# Design review: an antibody Fv against a DUF2442 domain protein

Target, a DUF2442 domain-containing protein from Acidimicrobiales: MDASRPPQAVEVQARQPFKLWIRFDDGVSGIVDLAEWSTRGVFTAWSDVSFFRTAHVRPYGAIAWGQDDALELDPTSMYMDLTGKSFEDLHPKPWPDLVS

Starting antibody Fv: VH: QVQLQQSDAELVKPGASVKISCKASGYTFVDSLVHWVKQKPEQGLEWIGYILPFKDSAKYNEKFKGKATLTADKSSSTAYMQLNSLTSEDSAVYFCKMNPFGYWGQGTTLTVSS VL: DIVMTQSQKFMSTSLGNRVSVTCKASQNVDDIVAWFQQKPGQSPKTLIYSASTRLSGVPDRFTGSGSGTDFTLTINNVQSEDLAEYFCQQNYDYPRTFGGGTKLEIK

Structure prediction before any mutation:
Amino acid sequence: MDASRPPQAVEVQARQPFKLWIRFDDGVSGIVDLAEWSTRGVFTAWSDVSFFRTAHVRPYGAIAWGQDDALELDPTSMYMDLTGKSFEDLHPKPWPDLVS
Amino acid sequence: QVQLQQSDAELVKPGASVKISCKASGYTFVDSLVHWVKQKPEQGLEWIGYILPFKDSAKYNEKFKGKATLTADKSSSTAYMQLNSLTSEDSAVYFCKMNPFGYWGQGTTLTVSS
Amino acid sequence: DIVMTQSQKFMSTSLGNRVSVTCKASQNVDDIVAWFQQKPGQSPKTLIYSASTRLSGVPDRFTGSGSGTDFTLTINNVQSEDLAEYFCQQNYDYPRTFGGGTKLEIK
């Protein structure tokens, strides 16, 4: 048994303005503010509220929007924001230091 | 600033197809939804659907599935709506629209005349 | 589909008056309602989104209010250039739907 994979998103709800409530499979949940992204590139599509409300979780935990999952985000950065954990905290090395 | 320029008015016969264009002058074309709206004279507005040019991803109002086909050409910043099997009920003004700033095209009048 | 109902098809008023255009949604749409103005022969113009937020460049005499199912566009100090048809629209869910419109006549 190996628990080295990062936690996965299991539920998401769109909140106004440009916010998501997210729950992860380890029980962590919270509100993430995406307003900073909403004027950048393809995420300007979020200004259409009915489109932003299509937010949902894909089978492997990506968050997607649109009929055909036209926009996707990996929620790892959101998890780090909610918990204060770093990338290294989520991807620990499997080998202990045996010579020290 | 985004400007939406639509193709000229069309006069067509029943049973034909037409392709209406909506050219965006601005960098946001691939990044934003392009919506299409139908307005019959002296009547309300109907939402036809949208296209997101980034993924060539469209969503349709069920009433217009099979009637309308939405496409986009990213290299020319142009969205297209093809209307098939035209009847007199398709005679209307058709608008393209981009959010978030409420940009509307000038409209394209379609007349289907027997 | 969410039905947006504008029960007033016509309204007539005089310059300087206040008028209120109403719109009722068939279900809760939170505050996710926009108002459009369409002058004769022109494309629609967005006035208000999120029920009460004016778009840049829209005069202060246009105000929006409401949440849930009942929405109002109020035009204070009506001007001659306000001769138009006014539509509400919900952007809460698909398909996006519009009210039937209210034509404002100015005596």
């Amino acid at each position: 048994m190996d628990a080295s994979r990062p936690p996965q998103a299991v539920e998401v709800q769109a909140r106004q303005p440009f916010k998501l409530w997210i729950r992860f499979d380890d029980g962590v949940s919270g509100i993430v503010d995406l307003a900073e992204w909403s004027t950048r590139g393809v995420f300007t599509a979020w200004s259409d509220v009915s489109f932003f409300r299509t937010a949902h979780v894909r089978p492997y935990g990506a968050i997607a929007w649109g009929q055909d999952d036209a926009l996707e985000l990996d929620p790892t950065s959101m998890y780090m924001d909610l918990t204060g954990k770093s990338f290294e905290d989520l991807h620990p090395k499997p080998w202990p230091d045996l010579v020290s | 600033q985004v400007q939406l320029q639509q193709s000229d008015a069309e006069l067509v016969k029943p049973g034909a197809s037409v392709k209406i264009s909506c050219k965006a002058s601005g960098y946001t074309f691939v990044d934003s939804l392009v919506h299409w709206v139908k307005q019959k004279p002296e009547q309300g507005l109907e939402w036809i659907g949208y296209i997101l040019p980034f993924k060539d991803s469209a969503k349709y109002n069920e009433k217009f599935k099979g009637k309308a086909t939405l496409t986009a050409d990213k290299s020319s910043s142009t969205a297209y709506m093809q209307l098939n099997s035209l009847t007199s009920e398709d005679s209307a003004v058709y608008f393209c629209k981009m959010n978030p700033f409420g940009y509307w095209g000038q409209g394209t009048t379609l007349t289907v005349s027997s | 589909d969410i039905v947006m109902t504008q029960s007033q098809k016509f309204m007539s008023t005089s310059l300087g008056n206040r008028v209120s255009v109403t719109c009722k949604a068939s279900q809760n749409v939170d505050d996710i309602v926009a108002w459009f103005q369409q002058k004769p022969g022109q494309s629609p113009k967005t006035l208000i989104y999120s029920a009460s937020t004016r778009l840049s460049g829209v005069p202060d005499r246009f105000t929006g209010s409401g949440s849930g199912t009942d929405f109002t566009l109020t035009i204070n100090n009506v001007q001659s250039e306000d001769l138009a048809e006014y539509f509400c629209q919900q952007n809460y869910d698909y398909p996006r739907t519009f009210g039937g419109g209210t034509k404002l006549e100015i005596k």

Heavy and light chain residues carry the prefixes H: and L:, and target residues have none. Numbering is sequential along each chain and follows no antibody scheme. All structures here were modeled, and every binding outcome is a prediction drawn from those models, not a measurement.

The site centered on a largely helical stretch of the target from G41 to T54, flanked by Q16, the G66–D68 loop and the strand residues A70 and L71. In the starting model, the heavy chain lay against the hydrophobic V42, F51 and L71, while CDR-L3 ran along S50, R53 and T54. Both chains met at the acidic D48, which engaged H:H35, H:N99, L:N91 and L:R96. Each variant was compared with the baseline, meaning the best design up to that point.

## CDR-H1 and the contacts around F51

H:S32->H was predicted to weaken binding. The original serine, in CDR-H1, only grazed T44. The variant could not be placed on the target with confidence, so its contacts are unknown, although a bulky imidazole may fit poorly where a small side chain had been. The starting design remained the baseline.

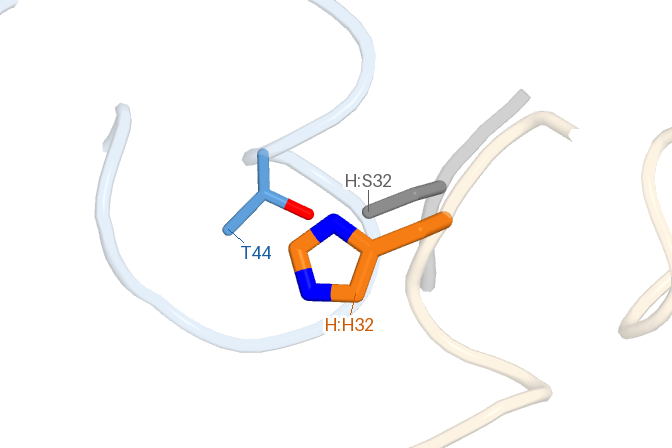
H:S32->H near T44, overlaid on the baseline pose, with the old side chain in gray, the new one in orange and target residues in blue. Each close-up shows one of several predicted models, with close polar atoms joined by dashes; some don't hold up in repeat predictions, and the text doesn't count them.

The triple mutation H:D31->M + L:N91->I + L:Y94->N was also predicted to bind worse. In the baseline, H:D31 rested on G41 and V42, L:N91 hydrogen-bonded to D48 and S50, and L:Y94 covered S50, F51 and T54. Isoleucine has no side-chain hydrogen-bonding group, and asparagine offers far less surface than tyrosine. Without a reliable model of the complex, however, no single mutation could be blamed, and all were dropped.

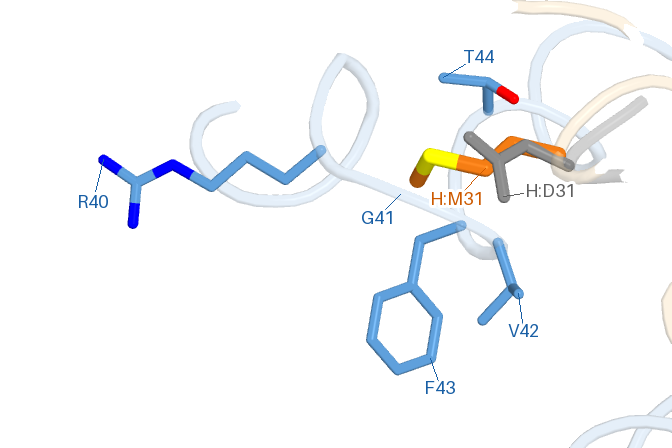
H:D31->M beside target residues R40 to T44, overlaid on the baseline pose.

For H:S32->D + H:Y50->F + H:K59->E, the predicted effect was damaging. In CDR-H2, H:Y50 had packed against F51 and H:K59 had hydrogen-bonded to Q67. Phenylalanine preserves the ring, but glutamate cannot replace lysine as a hydrogen-bond donor. The added acids may also have been unwelcome on a surface bearing D48 and D68. The pose was too uncertain to test either idea, and the baseline stood.

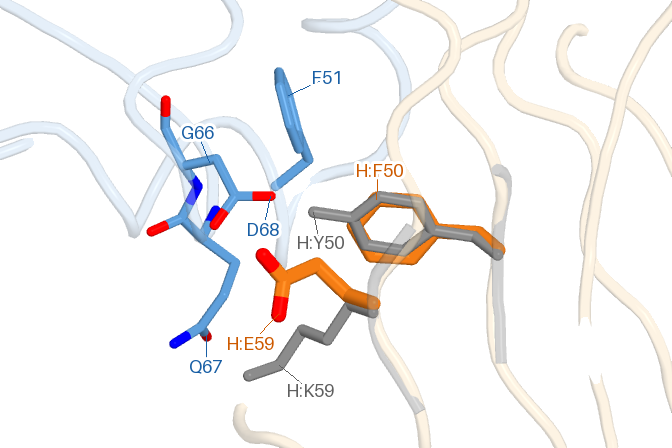
H:Y50->F and H:K59->E with F51, G66, Q67 and D68, overlaid on the baseline pose.

## The polar center at D48

H:N99->D, in CDR-H3, was predicted to weaken binding and was discarded. The asparagine had hydrogen-bonded to D48. Aspartate has nearly the same shape but swaps the donor amide for a negative charge. No dependable pose emerged, but repulsion between neighboring carboxylates was a plausible cause.

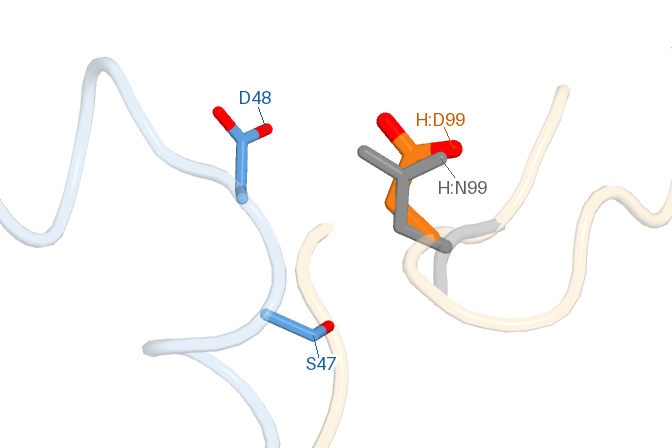
H:N99->D beside S47 and D48, overlaid on the baseline pose.

L:N91->Q was predicted to be advantageous and became the baseline. The longer CDR-L3 residue gave up the side-chain hydrogen bonds to D48 and S50 and held S50 through its backbone. Elsewhere, H:S57 gained a hydrogen bond to D68 and L:Y92 gained one to R53, while L:Y94 lost its bond to S50. These trades did not clearly explain the gain, which may have come from a small resettling of the interface.

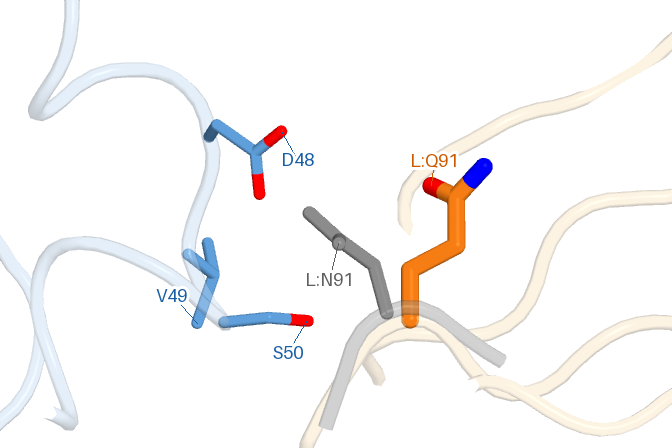
L:N91->Q with D48, V49 and S50.

With H:L33->S, binding was predicted to be far worse, and the leucine stayed. This CDR-H1 residue had packed against both D48 and F51, where the polar center met the hydrophobic surface. The variant gave no trustworthy pose. A short, polar serine would probably leave a gap there and deprive the F51 ring of a nonpolar partner.

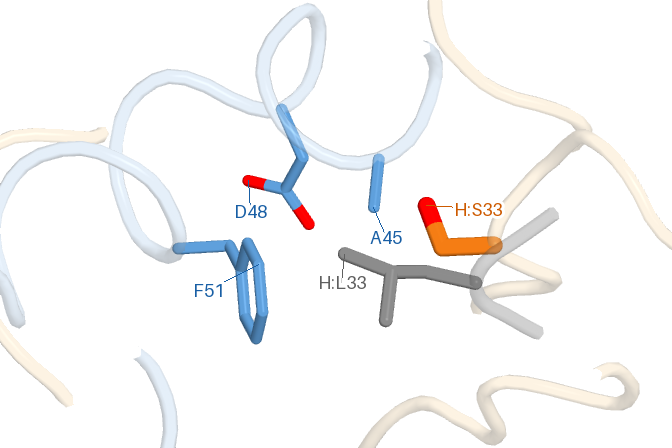
H:L33->S with A45, D48 and F51.

## CDR-L3 along V49 to T54

L:Y94->D was predicted to be damaging and was not kept. The tyrosine had lain across S50, F51 and T54 and hydrogen-bonded to the F51 backbone. Aspartate could not offer that reach or aromatic surface, and it would bring another negative charge toward D48. Both explanations were inferences, since the variant's placement was uncertain.

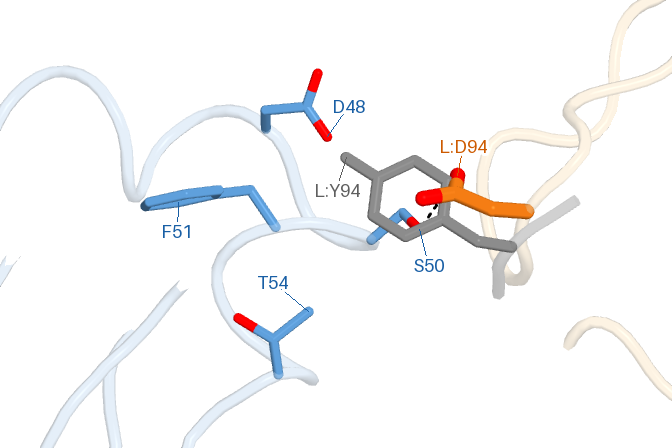
L:Y94->D with D48, S50, F51 and T54.

L:Y92->W was predicted to strengthen binding, and it was carried forward. Tryptophan kept the packing and backbone hydrogen bond with R53 and extended its reach to V49. The tyrosine's side-chain hydrogen bond to R53 disappeared, as did a backbone-to-backbone bond between L:Q91 and S50. The broader indole apparently repaid those losses by covering the valine and the long arginine side chain together.

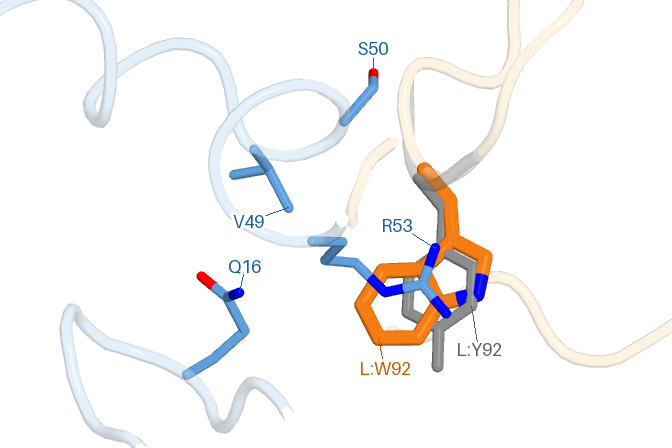
L:Y92->W with Q16, V49, S50 and R53.

## CDR-H2 and the hydrophobic patch

The variant H:L52->F was predicted to bind better and took over as the baseline. By this stage the leucine packed against V42 and F51. Phenylalanine left V42 but kept F51 and added A45, A70 and L71, while H:D31 gained a backbone hydrogen bond with A45. The larger ring probably filled the nonpolar space between the target's helical and strand residues more completely.

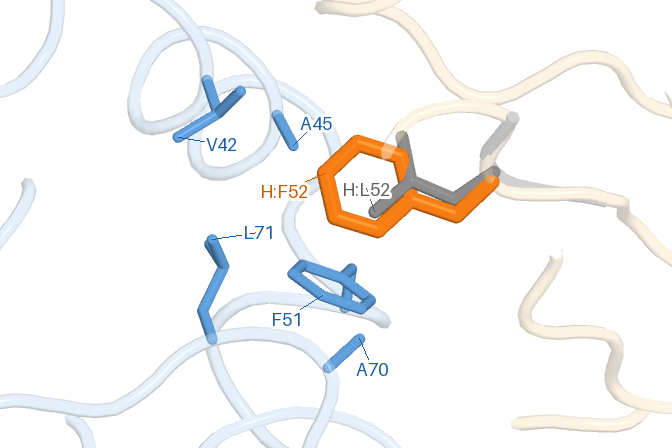
H:L52->F among V42, A45, F51, A70 and L71.

## CDR-L3 and its heavy-chain neighbors

L:Q91->D + L:W92->Y + L:Y94->S was predicted to weaken binding severely and was rejected. The aspartate formed hydrogen bonds with V49 and S50 but put its charge close to D48. Tyrosine at L:92 regained its bond to R53 and lost V49, and serine at L:94 barely reached S50, abandoning F51 and T54. H:L33 picked up contact with A45. The new contacts seemingly could not offset charge repulsion and lost aromatic packing, although the share of each mutation was unresolved.

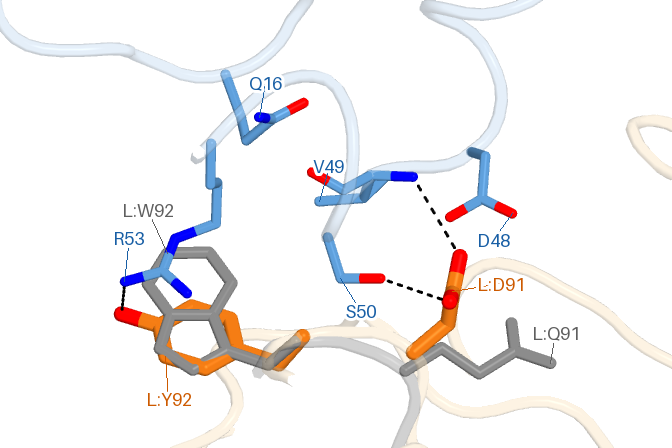
L:W92->Y and L:Q91->D with Q16, D48, V49, S50 and R53.

On its own, L:W92->Q was predicted to be highly damaging, so tryptophan was retained. Glutamine still lay against R53 but lost the V49 packing and the backbone hydrogen bonds to S50 and R53. Although L:I32 gained contact with Q16, H:D31 lost its bond to V42 and H:K59 its bond to Q67. The large ring may therefore have helped seat the whole Fv as well as covering its own patch.

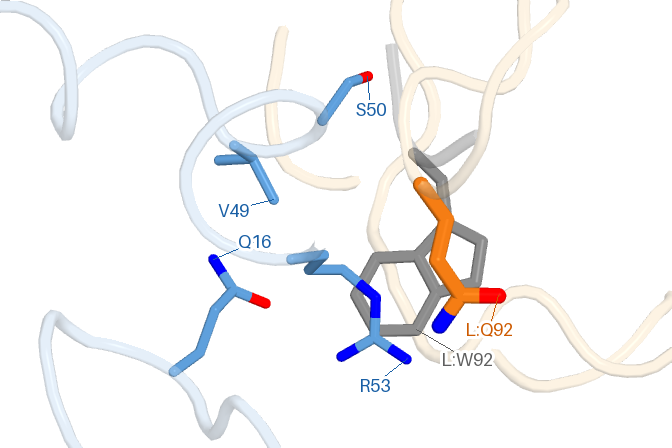
L:W92->Q with Q16, V49, S50 and R53.

Much worse binding was predicted for H:K59->Q + H:P100->T + L:Y94->R, leaving the baseline unchanged. Glutamine touched Q67 without the lysine's hydrogen bond, and threonine only brushed T44 and S47, where proline had packed on S47. Arginine made glancing contact with S50, T54 and Q67 and did not replace the tyrosine against F51. H:Y50 also lost F51, and H:F54 lost L71. The hydrophobic contacts appeared to loosen broadly, though no one mutation could be singled out.

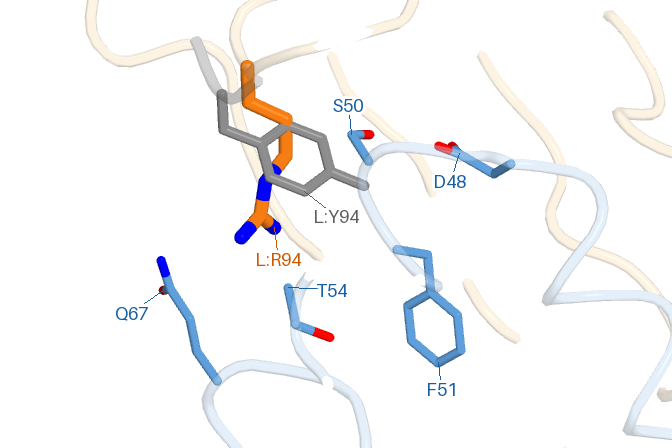
L:Y94->R with D48, S50, F51, T54 and Q67.

## The V42 edge and the partners of D48

H:D31->E + L:Y94->Q + L:R96->F was predicted to bind far worse and was set aside. H:D31 had been fitted closely against G41 and V42, with hydrogen bonds to V42, T44 and A45, and L:R96 had formed a salt bridge with D48. The variant removed the ring at L:94 and replaced a polar partner of D48 with a side chain unable to hydrogen-bond. Either might have been costly, but there was no credible pose to tell these effects from that of the longer acid at H:31.

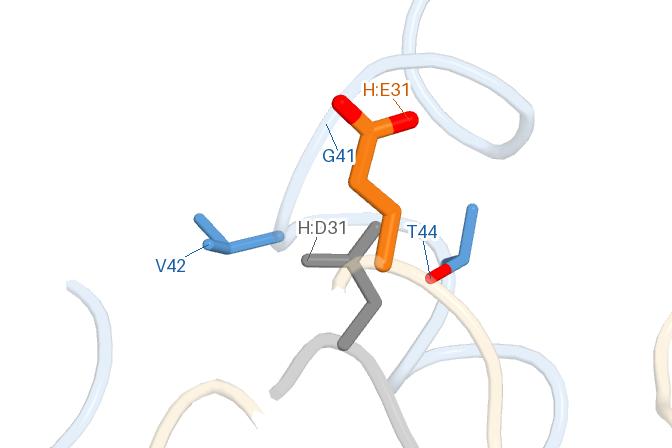
H:D31->E with G41, V42 and T44.

H:F54->Y + H:N99->G + L:R96->Q was predicted to strengthen binding, and all three mutations entered the baseline. Tyrosine packed on V42 and L71 as phenylalanine had. Glycine gave up the asparagine's contact with D48, and glutamine exchanged the salt bridge for hydrogen bonds to D48 and S50. Around them, H:P100 packed against D48, L:D93 bonded to S50 through its backbone, and L:Y94 gained a hydrogen bond to D48 while losing T54.

Smaller side chains may have let the loops close around D48 differently. None of these mutations was tested alone, but together they showed that the salt bridge was dispensable in the model when neutral donors surrounded the carboxylate.

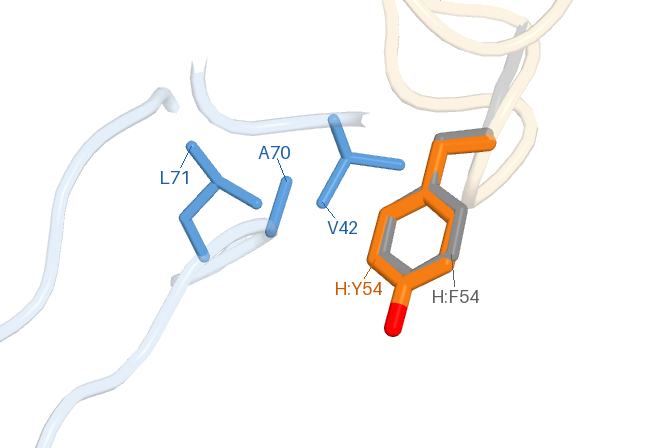
H:F54->Y with V42, A70 and L71.

## CDR-H2 beside D68

H:S57->R was predicted to weaken binding and was not adopted. The serine had only skimmed Q67, D68 and A70. Arginine packed against D68 and A70 and hydrogen-bonded to the D68 backbone, but formed no salt bridge. Meanwhile H:F52 lost L71, and H:L33 gained A45. The long side chain may have bought contacts at the rim by disturbing more valuable hydrophobic packing.

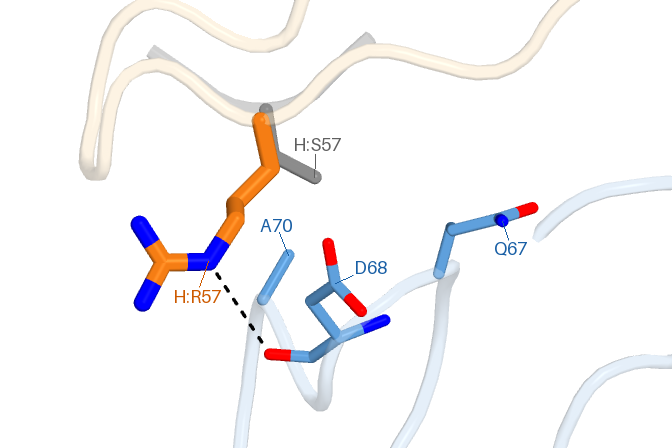
H:S57->R with Q67, D68 and A70.

## The resulting interface

The best design carried H:L52->F + H:F54->Y + H:N99->G + L:N91->Q + L:Y92->W + L:R96->Q. It was predicted to bind far better than the starting Fv, and its interface was modeled with confidence.

Final Fv: VH: QVQLQQSDAELVKPGASVKISCKASGYTFVDSLVHWVKQKPEQGLEWIGYIFPYKDSAKYNEKFKGKATLTADKSSSTAYMQLNSLTSEDSAVYFCKMGPFGYWGQGTTLTVSS VL: DIVMTQSQKFMSTSLGNRVSVTCKASQNVDDIVAWFQQKPGQSPKTLIYSASTRLSGVPDRFTGSGSGTDFTLTINNVQSEDLAEYFCQQQWDYPQTFGGGTKLEIK

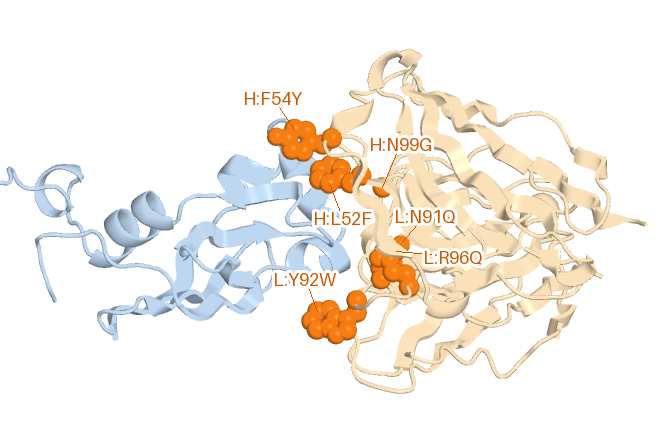
The whole final complex, with the target in pale blue, the binder in pale orange and side chains that differ from the start as orange spheres.

The predictions favored broad hydrophobic coverage on both sides of D48. On the heavy chain, that meant leucine at H:33 and phenylalanine at H:52 against F51, with aromatic rings at H:50 and H:54 completing the cover over F51, V42 and L71. On the light chain, it meant tryptophan at L:92 across V49 and R53, and tyrosine at L:94 on S50 and F51. Every variant replacing L:Y94 was predicted to bind worse, although only aspartate was tested alone.

At D48, the favored arrangement was a set of hydrogen-bond donors, H:H35, L:Y94 and L:Q96, alongside glycine at H:99 and proline at H:100. Glutamine was preferred at L:91, where the CDR-L3 backbone held S50. H:D31 and H:K59 secured the edges, though neither was tested in isolation.

The predictions argued against new acids near D48, against polar replacements at H:33, L:92 or L:94, and against bulky side chains in place of the serines at H:32 and H:57. Extra hydrogen bonds were not favored when they came at the expense of hydrophobic packing.